# Side-chain changes in a nanobody modelled against an NADH-flavin reductase

The target, an NADH-flavin reductase sequence from Betaproteobacteria: MVVGGAGSLEVAPGVQLVDTPEFPEQWKASALGAREALNLLRAETELNWTLLSPSAMLQPGQRTGQFRLGKDQLLVDAEGNSHISVEDYAVAMIDELEKGEHPRSRFTVGY

The starting nanobody: QVQLVESGGGLVQPGRSLRLSCAASGYDFYFSYMAWYRQAPGKQRELVASILGNIYTLYADSVKGRFTISRDNGKNTVYLQMNSLKPEDTAVYYCNVDFDDYWGQGTQVTVSS

Computed backbone of the complex, before any changes:
């Protein structure tokens, strides 16, 4: 299980969050590094890897147990925000360790 | 069952404006991604504009500065404001939601003298 970043999630077909003009410059190097890590994992042929990308905003909050899962597209709520609490990110990670529903793939979590 | 209803197309003179609307219904939750595509006779369908949430907008180079995509989250509706229309904008305009999963039937826009 690998902690991922949000930068490689798509905001439109073929367009990743890190490549948008709105993406903050101060975070770009780490987001590109996380994208490269995902690219390396996708070339892996022996390990049973899973990577969980957060929403664009990952902050301390509450453990609610109520969130959505996605694949390669950025999750955005009805208010137009992409966010998840650190607590619920951890719940999604533990759920996957128990269920194994995303073998050799990246998934994402958000409200 | 998702239903997309497009409206606002028509015949207009060059330099005029049109506003397209696409209302989405029959989906149990909010669409994050909404977009407009167009297809002229003999050409492939192309992206015109897209919006994810209320923040992430993209435009084709040929329409930047003339077209504006927007949405009303309370009505599950996406809009395309088309200003300074040119004959080259003549096409069938399609609404798209959920990336490439759901498409409207299209609305004709014709820009001609």
């Amino acid at each position: 299980m690998v902690v991922g970043g949000a930068g490689s999630l798509e905001v439109a077909p073929g367009v990743q969050l890190v490549d948008t003009p709105e993406f903050p410059e101060q975070w770009k190097a780490s987001a590109l590094g996380a994208r490269e890590a995902l690219n390396l994992l996708r070339a892996e042929t022996e390990l049973n890897w899973t990577l969980l990308s957060p929403s664009a905003m990952l902050q301390p909050g509450q453990r609610t147990g109520q969130f959505r899962l996605g694949k390669d597209q950025l999750l955005v709520d009805a208010e137009g925000n992409s966010h998840i609490s650190v607590e619920d990110y951890a719940v999604a990670m533990i759920d996957e360790l128990e269920k194994g529903e995303h073998p050799r793939s990246r998934f994402t979590v958000g409200y | 069952q998702v239903q997309l209803v497009e409206s606002g197309g028509g015949l207009v003179q060059p330099g005029r404006s049109l506003r397209l609307s696409c209302a989405a219904s029959g989906y149990d939750f909010y669409f994050s991604y909404m977009a407009w595509y167009r297809q002229a006779p003999g050409k492939q369908r192309e992206l015109v504009a897209s919006i994810l949430g209320n923040i992430y907008t993209l435009y084709a180079d040929s329409v930047k500065g003339r077209f504006t995509i927007s949405r009303d989250n309370g009505k599950n509706t996406v809009y395309l404001q088309m200003n300074s229309l040119k004959p080259e904008d003549t096409a069938v305009y399609y609404c798209n939601v959920d990336f490439d999963d759901y498409w409207g039937q299209g609305t004709q826009v014709t820009v001609s003298s």

The site lay mainly on two target loops, one around E10–V15 and the other around D72–G80. The binder's Y33, Y56, L58 and F99 met the first, Y30 and S32 met the second, and L52 and F99 touched both. Residues are numbered sequentially along each chain, without an antibody numbering scheme.

All structures and outcomes here were computed, and none was tested by experiment. Each variant made one change to the working design, the best sequence up to that point, and was compared with it.

## L58→K

L58→K, in CDR2, gave much higher predicted affinity. The leucine had rested against target V15, whereas the lysine made no steady contact. Nearby, binder N54 gained hydrogen bonds to target G80 and N81, and binder I55 met target L74, while Y56 left target L17. The benefit may therefore have come indirectly, from a resettling of CDR2. K58 was carried forward.

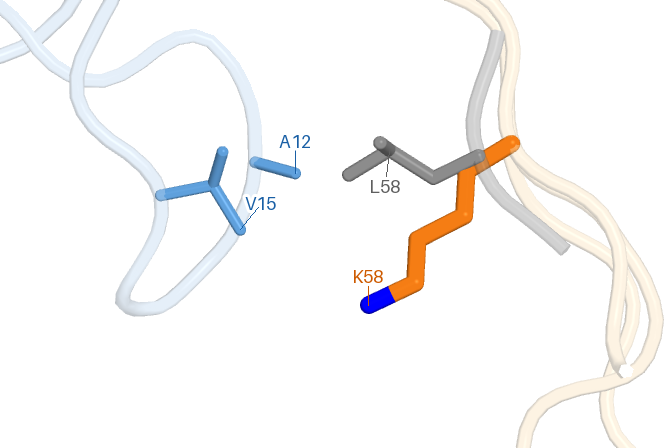
L58→K beside target A12 and V15, with the old side chain gray, the new one orange and target residues blue. Here and below, any dashes link polar atoms that lie close in one sampled model; the description keeps to bonds found in a majority of the models.

## G53→H

With G53→H, the nanobody was far less likely to bind, by the model. This CDR2 glycine had only grazed target V76 and G80, and with histidine no reliable pose emerged. There was probably too little room for a ring, or the loop needed glycine's backbone freedom.

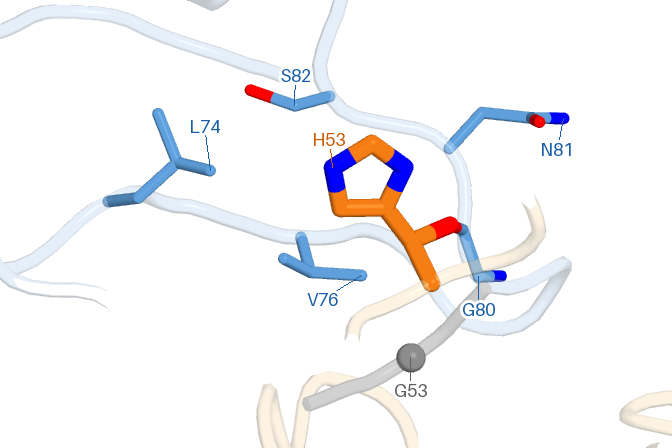
G53→H with target L74, V76, G80, N81 and S82.

## Y33→V

Y33→V, in CDR1, was predicted to be very harmful. The tyrosine had lain against target A12 and P13, and the variant could not be placed with confidence. Aromatic rings pack well on proline, and a short, branched valine presumably could not supply that surface.

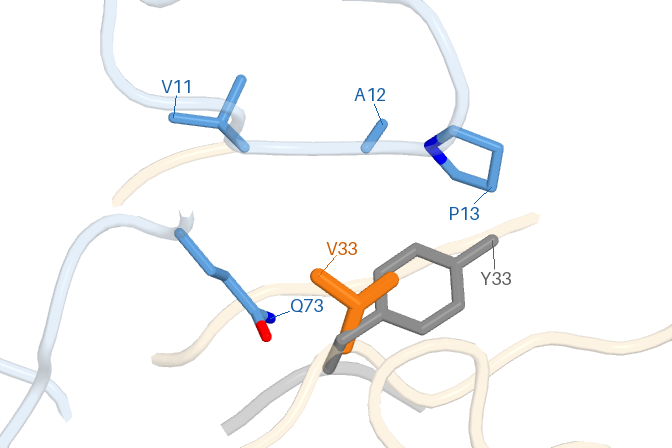
Y33→V with target V11, A12, P13 and Q73.

## F99→Q

F99→Q, in CDR3, was predicted to be harmless, though no improvement. Phenylalanine had covered target E10 through P13 as well as Q73, and glutamine kept only Q73. Binder Y33, however, gained a hydrogen bond to target E10 and packing on V11, while binder F31 reached target L75, which may have compensated. The working design kept F99.

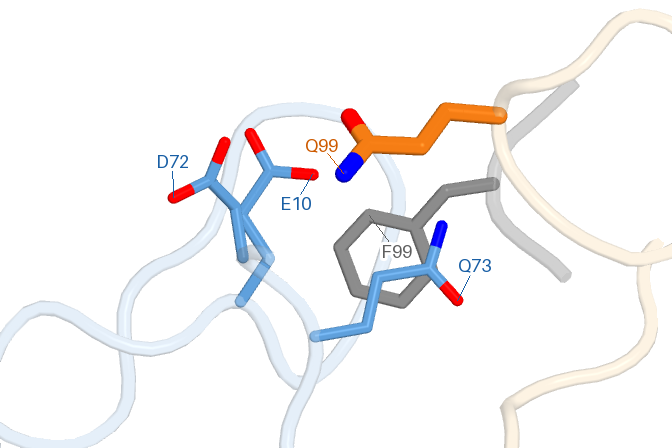
F99→Q near target E10, D72 and Q73, with the old binder laid onto the new pose.

## F99→S

Predicted affinity fell with F99→S. Serine gave up the ring's contacts with the first loop and only brushed target Q73, and binder Y30 lost target A78. Together with the glutamine result, this suggested that position 99 needed some reach but not necessarily a ring.

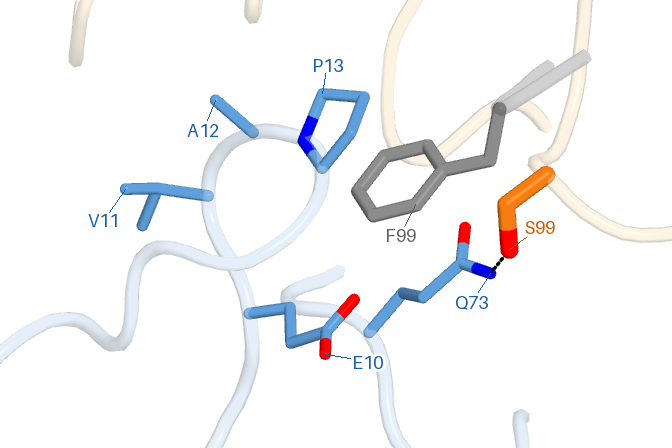
F99→S with target E10, V11, A12, P13 and Q73.

## F29→D

F29→D, in CDR1, was predicted to be helpful. The phenylalanine had no steady target contact, while the aspartate lightly touched R68, on a target strand. Binder S32 also began packing on target L75 and V76. Replacing an unused hydrophobic group with an acid near an arginine was plausibly favorable, although no salt bridge appeared. D29 entered the working design.

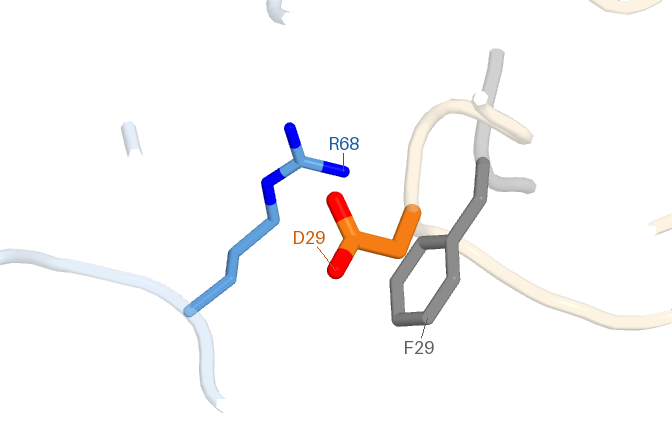
F29→D beside target R68.

## Y56→I

Y56→I, in CDR2, lowered predicted affinity sharply. Tyrosine had spread across target V11, A12, V15 and T20, but isoleucine scarcely reached V11. Binder L52 also lost target L74, and N54 lost its backbone bonds to target E79 and G80. New contacts from binder L47 and K58 around target P13 did not make up for this. Hydrophobic character alone seemed a poor substitute for the broad ring.

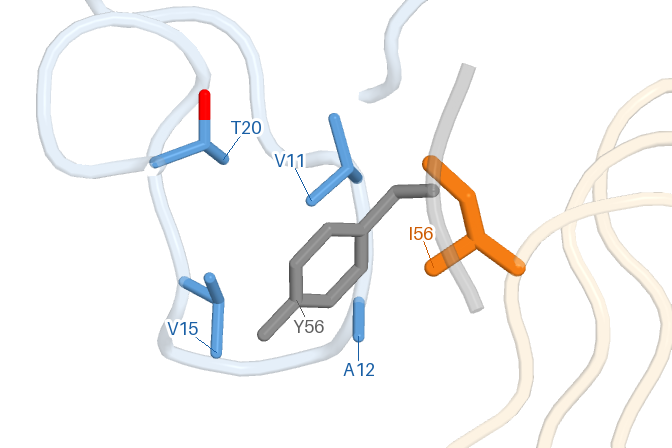
Y56→I with target V11, A12, V15 and T20.

## D29→E

D29→E made the nanobody more likely to bind, by the model. The glutamate had no steady contact, even with target R68, so direct pairing did not explain the gain. Elsewhere, binder L47 packed on target P13, and K58 packed on target A12 and hydrogen-bonded to the P13 backbone. Binder Y33 left target A12, and N54 released target E79 and G80.

The same L47 and K58 contacts had accompanied Y56→I, so they were no guarantee of improvement. E29 was carried forward.

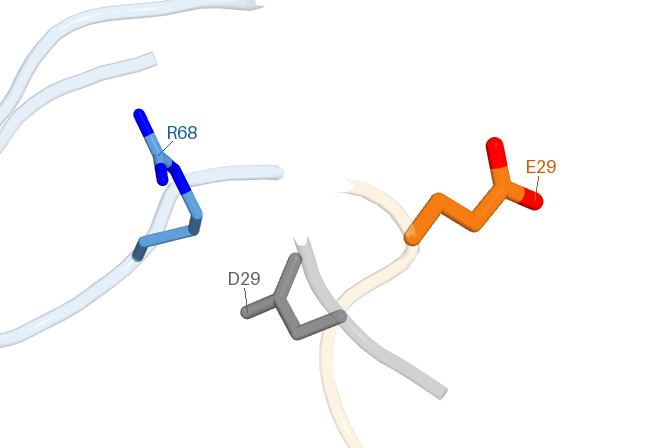
D29→E with target R68.

## Y30→D

Y30→D, in CDR1, was predicted to be very harmful. Tyrosine had packed on target D77 and A78 while its backbone hydrogen-bonded to target R68. Aspartate kept that bond and the A78 contact but lost D77, and the L47 and K58 contacts around target P13 disappeared. Besides removing the ring, the change put a negative charge near the acidic D77, where repulsion may have added to the cost.

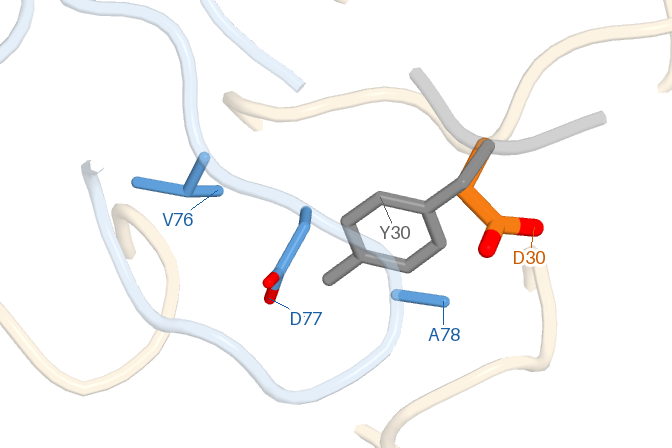
Y30→D with target V76, D77 and A78.

## S32→H

Predicted affinity was much lower after S32→H, in CDR1. Like serine, histidine packed on target L75 and V76 and hydrogen-bonded to target R68 and the V76 backbone. The losses lay elsewhere, including binder Y30's bond to R68 and the packing of L47 and K58 on the first loop. The larger side chain may have pushed its neighbors out of position.

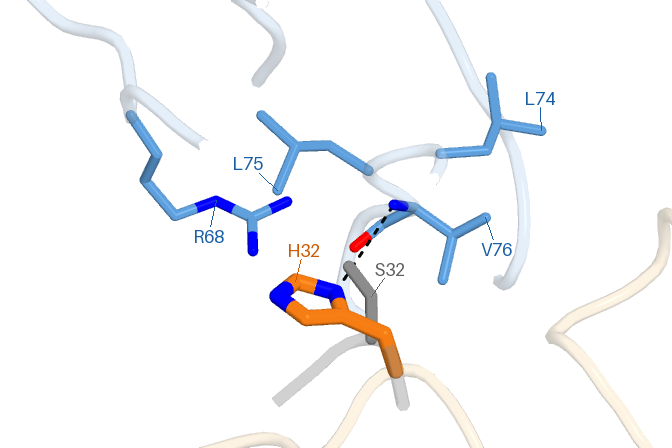
S32→H with target R68, L74, L75 and V76.

## S32→N

S32→N also left the nanobody far less likely to bind, by the model. Asparagine reproduced serine's contacts and binder Y56 gained target T20, but Y30 again lost its backbone bond to target R68. The contacts explained little of so large a drop. Both replacements suggested that position 32 needed a small side chain as well as hydrogen bonding.

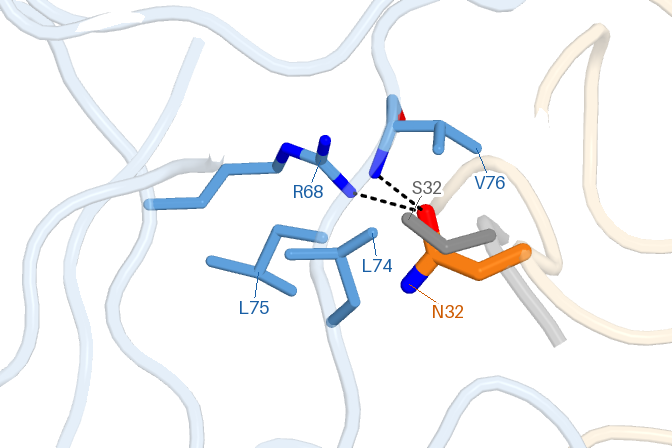
S32→N with target R68, L74, L75 and V76.

## Y30→A

Y30→A was predicted to be harmful. Alanine kept the contact with target A78 but lost both the packing on D77 and the backbone bond to R68. Binder S32 also let go of R68, and L47 and K58 lost packing on the first loop. Since alanine added no charge, the ring itself appeared to matter.

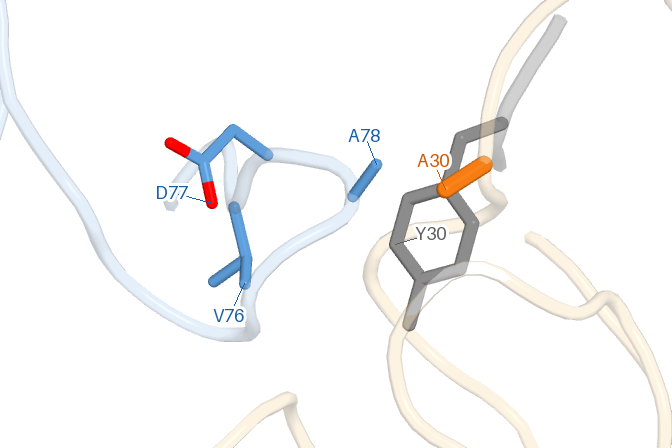
Y30→A with target V76, D77 and A78.

## Y30→K

Y30→K likewise lowered predicted affinity. A positive charge might have complemented target D77, but the lysine only skimmed target R68 and A78, and binder S32 lost its bond to R68. Acidic, small and basic replacements had all fallen short, which pointed to tyrosine's flat packing surface as the useful feature.

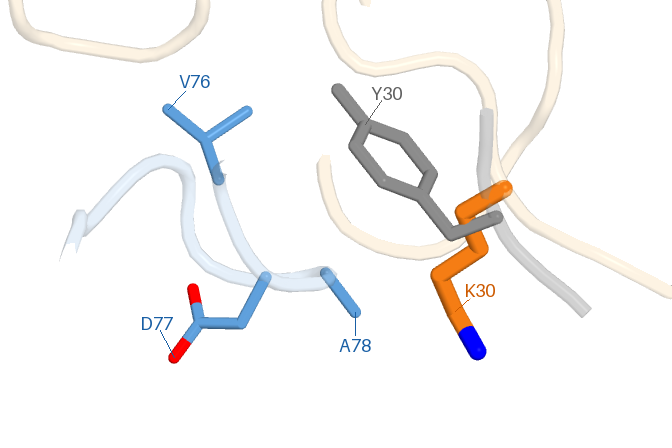
Y30→K with target V76, D77 and A78.

## G53→L

G53→L was predicted to be very harmful. Glycine had made only glancing contact with target V76, and leucine, like histidine, left the model without a dependable pose. A hydrophobic side chain fared no better than a polar one, consistent with a limit on space or backbone shape.

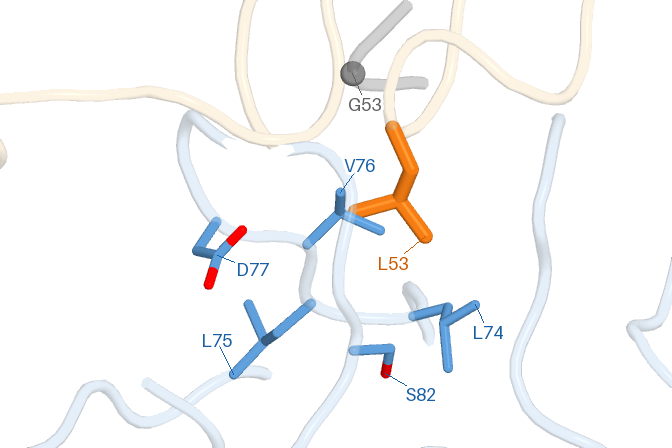
G53→L with target L74, L75, V76, D77 and S82, the variant laid onto the earlier design's pose.

## Y56→N

With Y56→N, predicted affinity dropped steeply. In this working design tyrosine packed on target V11 and A12, whereas asparagine made no lasting contact. Binder K58 also lost target A12 and its bond to the P13 backbone. Neither a smaller polar residue nor a smaller hydrophobic one had replaced tyrosine, suggesting that its reach and breadth were needed.

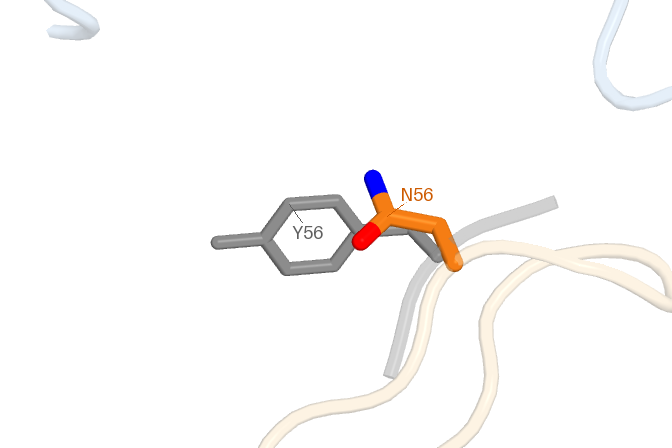
Y56→N with the old binder laid onto the new pose and no target residue close enough to be drawn.

## L52→W

L52→W, in CDR2, made binding far less likely, by the model. Leucine had bridged the loops through target V11, L74 and V76. Tryptophan packed on target V11, A12 and Q73 and hydrogen-bonded to the L74 backbone, but the pose shifted. Binder Y30 and S32 lost their bonds to target R68, and S32 left target L75. The bulky ring apparently made its own contacts at the expense of CDR1.

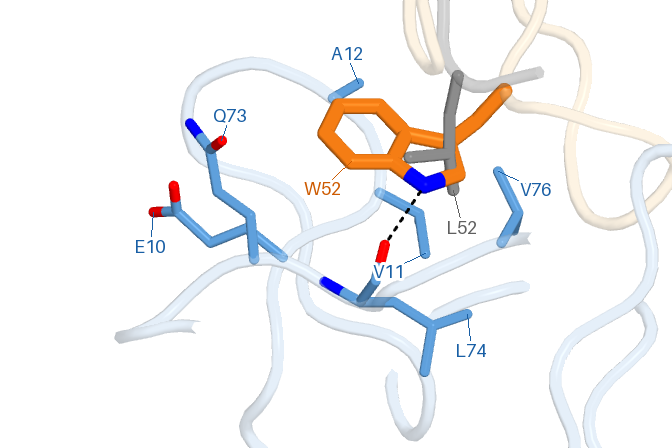
L52→W with target E10, V11, A12, Q73, L74 and V76.

## L52→I

Even the conservative L52→I gave much lower predicted affinity. Isoleucine retained target V11 and V76 but missed L74, and a new contact between binder Y30 and target V76 did not compensate. Isoleucine matches leucine in size but branches closer to the backbone, so this hydrophobic patch seemed to select for shape.

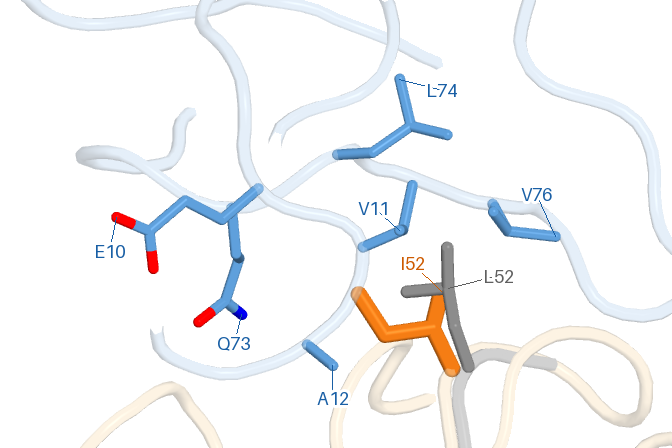
L52→I with target E10, V11, A12, Q73, L74 and V76.

## D101→L

D101→L, in CDR3, was predicted to be harmful. Neither residue touched the target steadily, so direct contacts did not explain the result. Binder S32 lost its bond to target R68, and L47 and K58 lost packing on the first loop, while N54 regained its bonds to target E79 and G80. The aspartate may have helped hold CDR3 in shape.

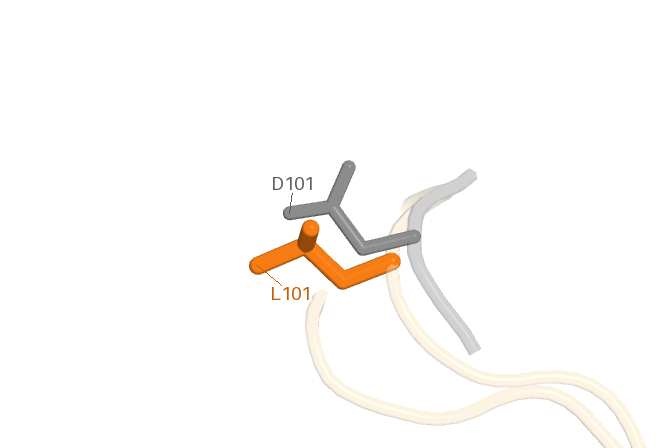
D101→L with the old binder laid onto the new pose and no target residue close enough to be drawn.

## The final design

The best design overall combined L58→K with F29→E, reached by way of aspartate: QVQLVESGGGLVQPGRSLRLSCAASGYDEYFSYMAWYRQAPGKQRELVASILGNIYTKYADSVKGRFTISRDNGKNTVYLQMNSLKPEDTAVYYCNVDFDDYWGQGTQVTVSS

It was far more likely to bind than the starting nanobody, by the model, and its interface was predicted with confidence.

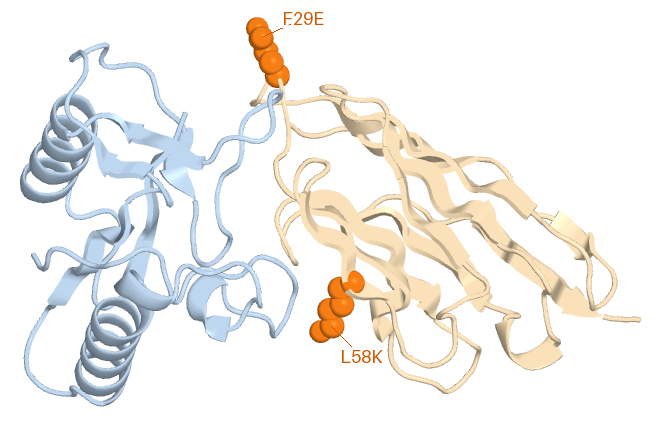
The final complex, with the target pale blue, the binder pale orange and the side chains that differ from the start shown as orange spheres.

## What the predictions favored at this site

The predictions favored a binder that held both target loops. On the first, the aromatic Y33 lay against target P13 and Y56 against V11 and A12. Binder L47 added packing on P13, and K58 reached target A12, V15 and the P13 backbone. Position 99, facing target E10 and Q73, accepted phenylalanine or glutamine. Position 52 needed leucine's shape to join target V11 to L74 and V76.

On the second loop, the model preferred tyrosine at binder position 30, over target D77 and A78, and a small serine at 32, against L75 and V76. Both also hydrogen-bonded to target R68, on which binder D28 packed. Without steady contacts of their own, glutamate was favored at 29 and aspartate at 101.

The predictions argued against bulk at 32 and 53, tryptophan or isoleucine at 52, loss of the rings at 30, 33 and 56, and a residue as short as serine at 99. New contacts were a poor guide on their own, since several variants gained them while predicted affinity fell.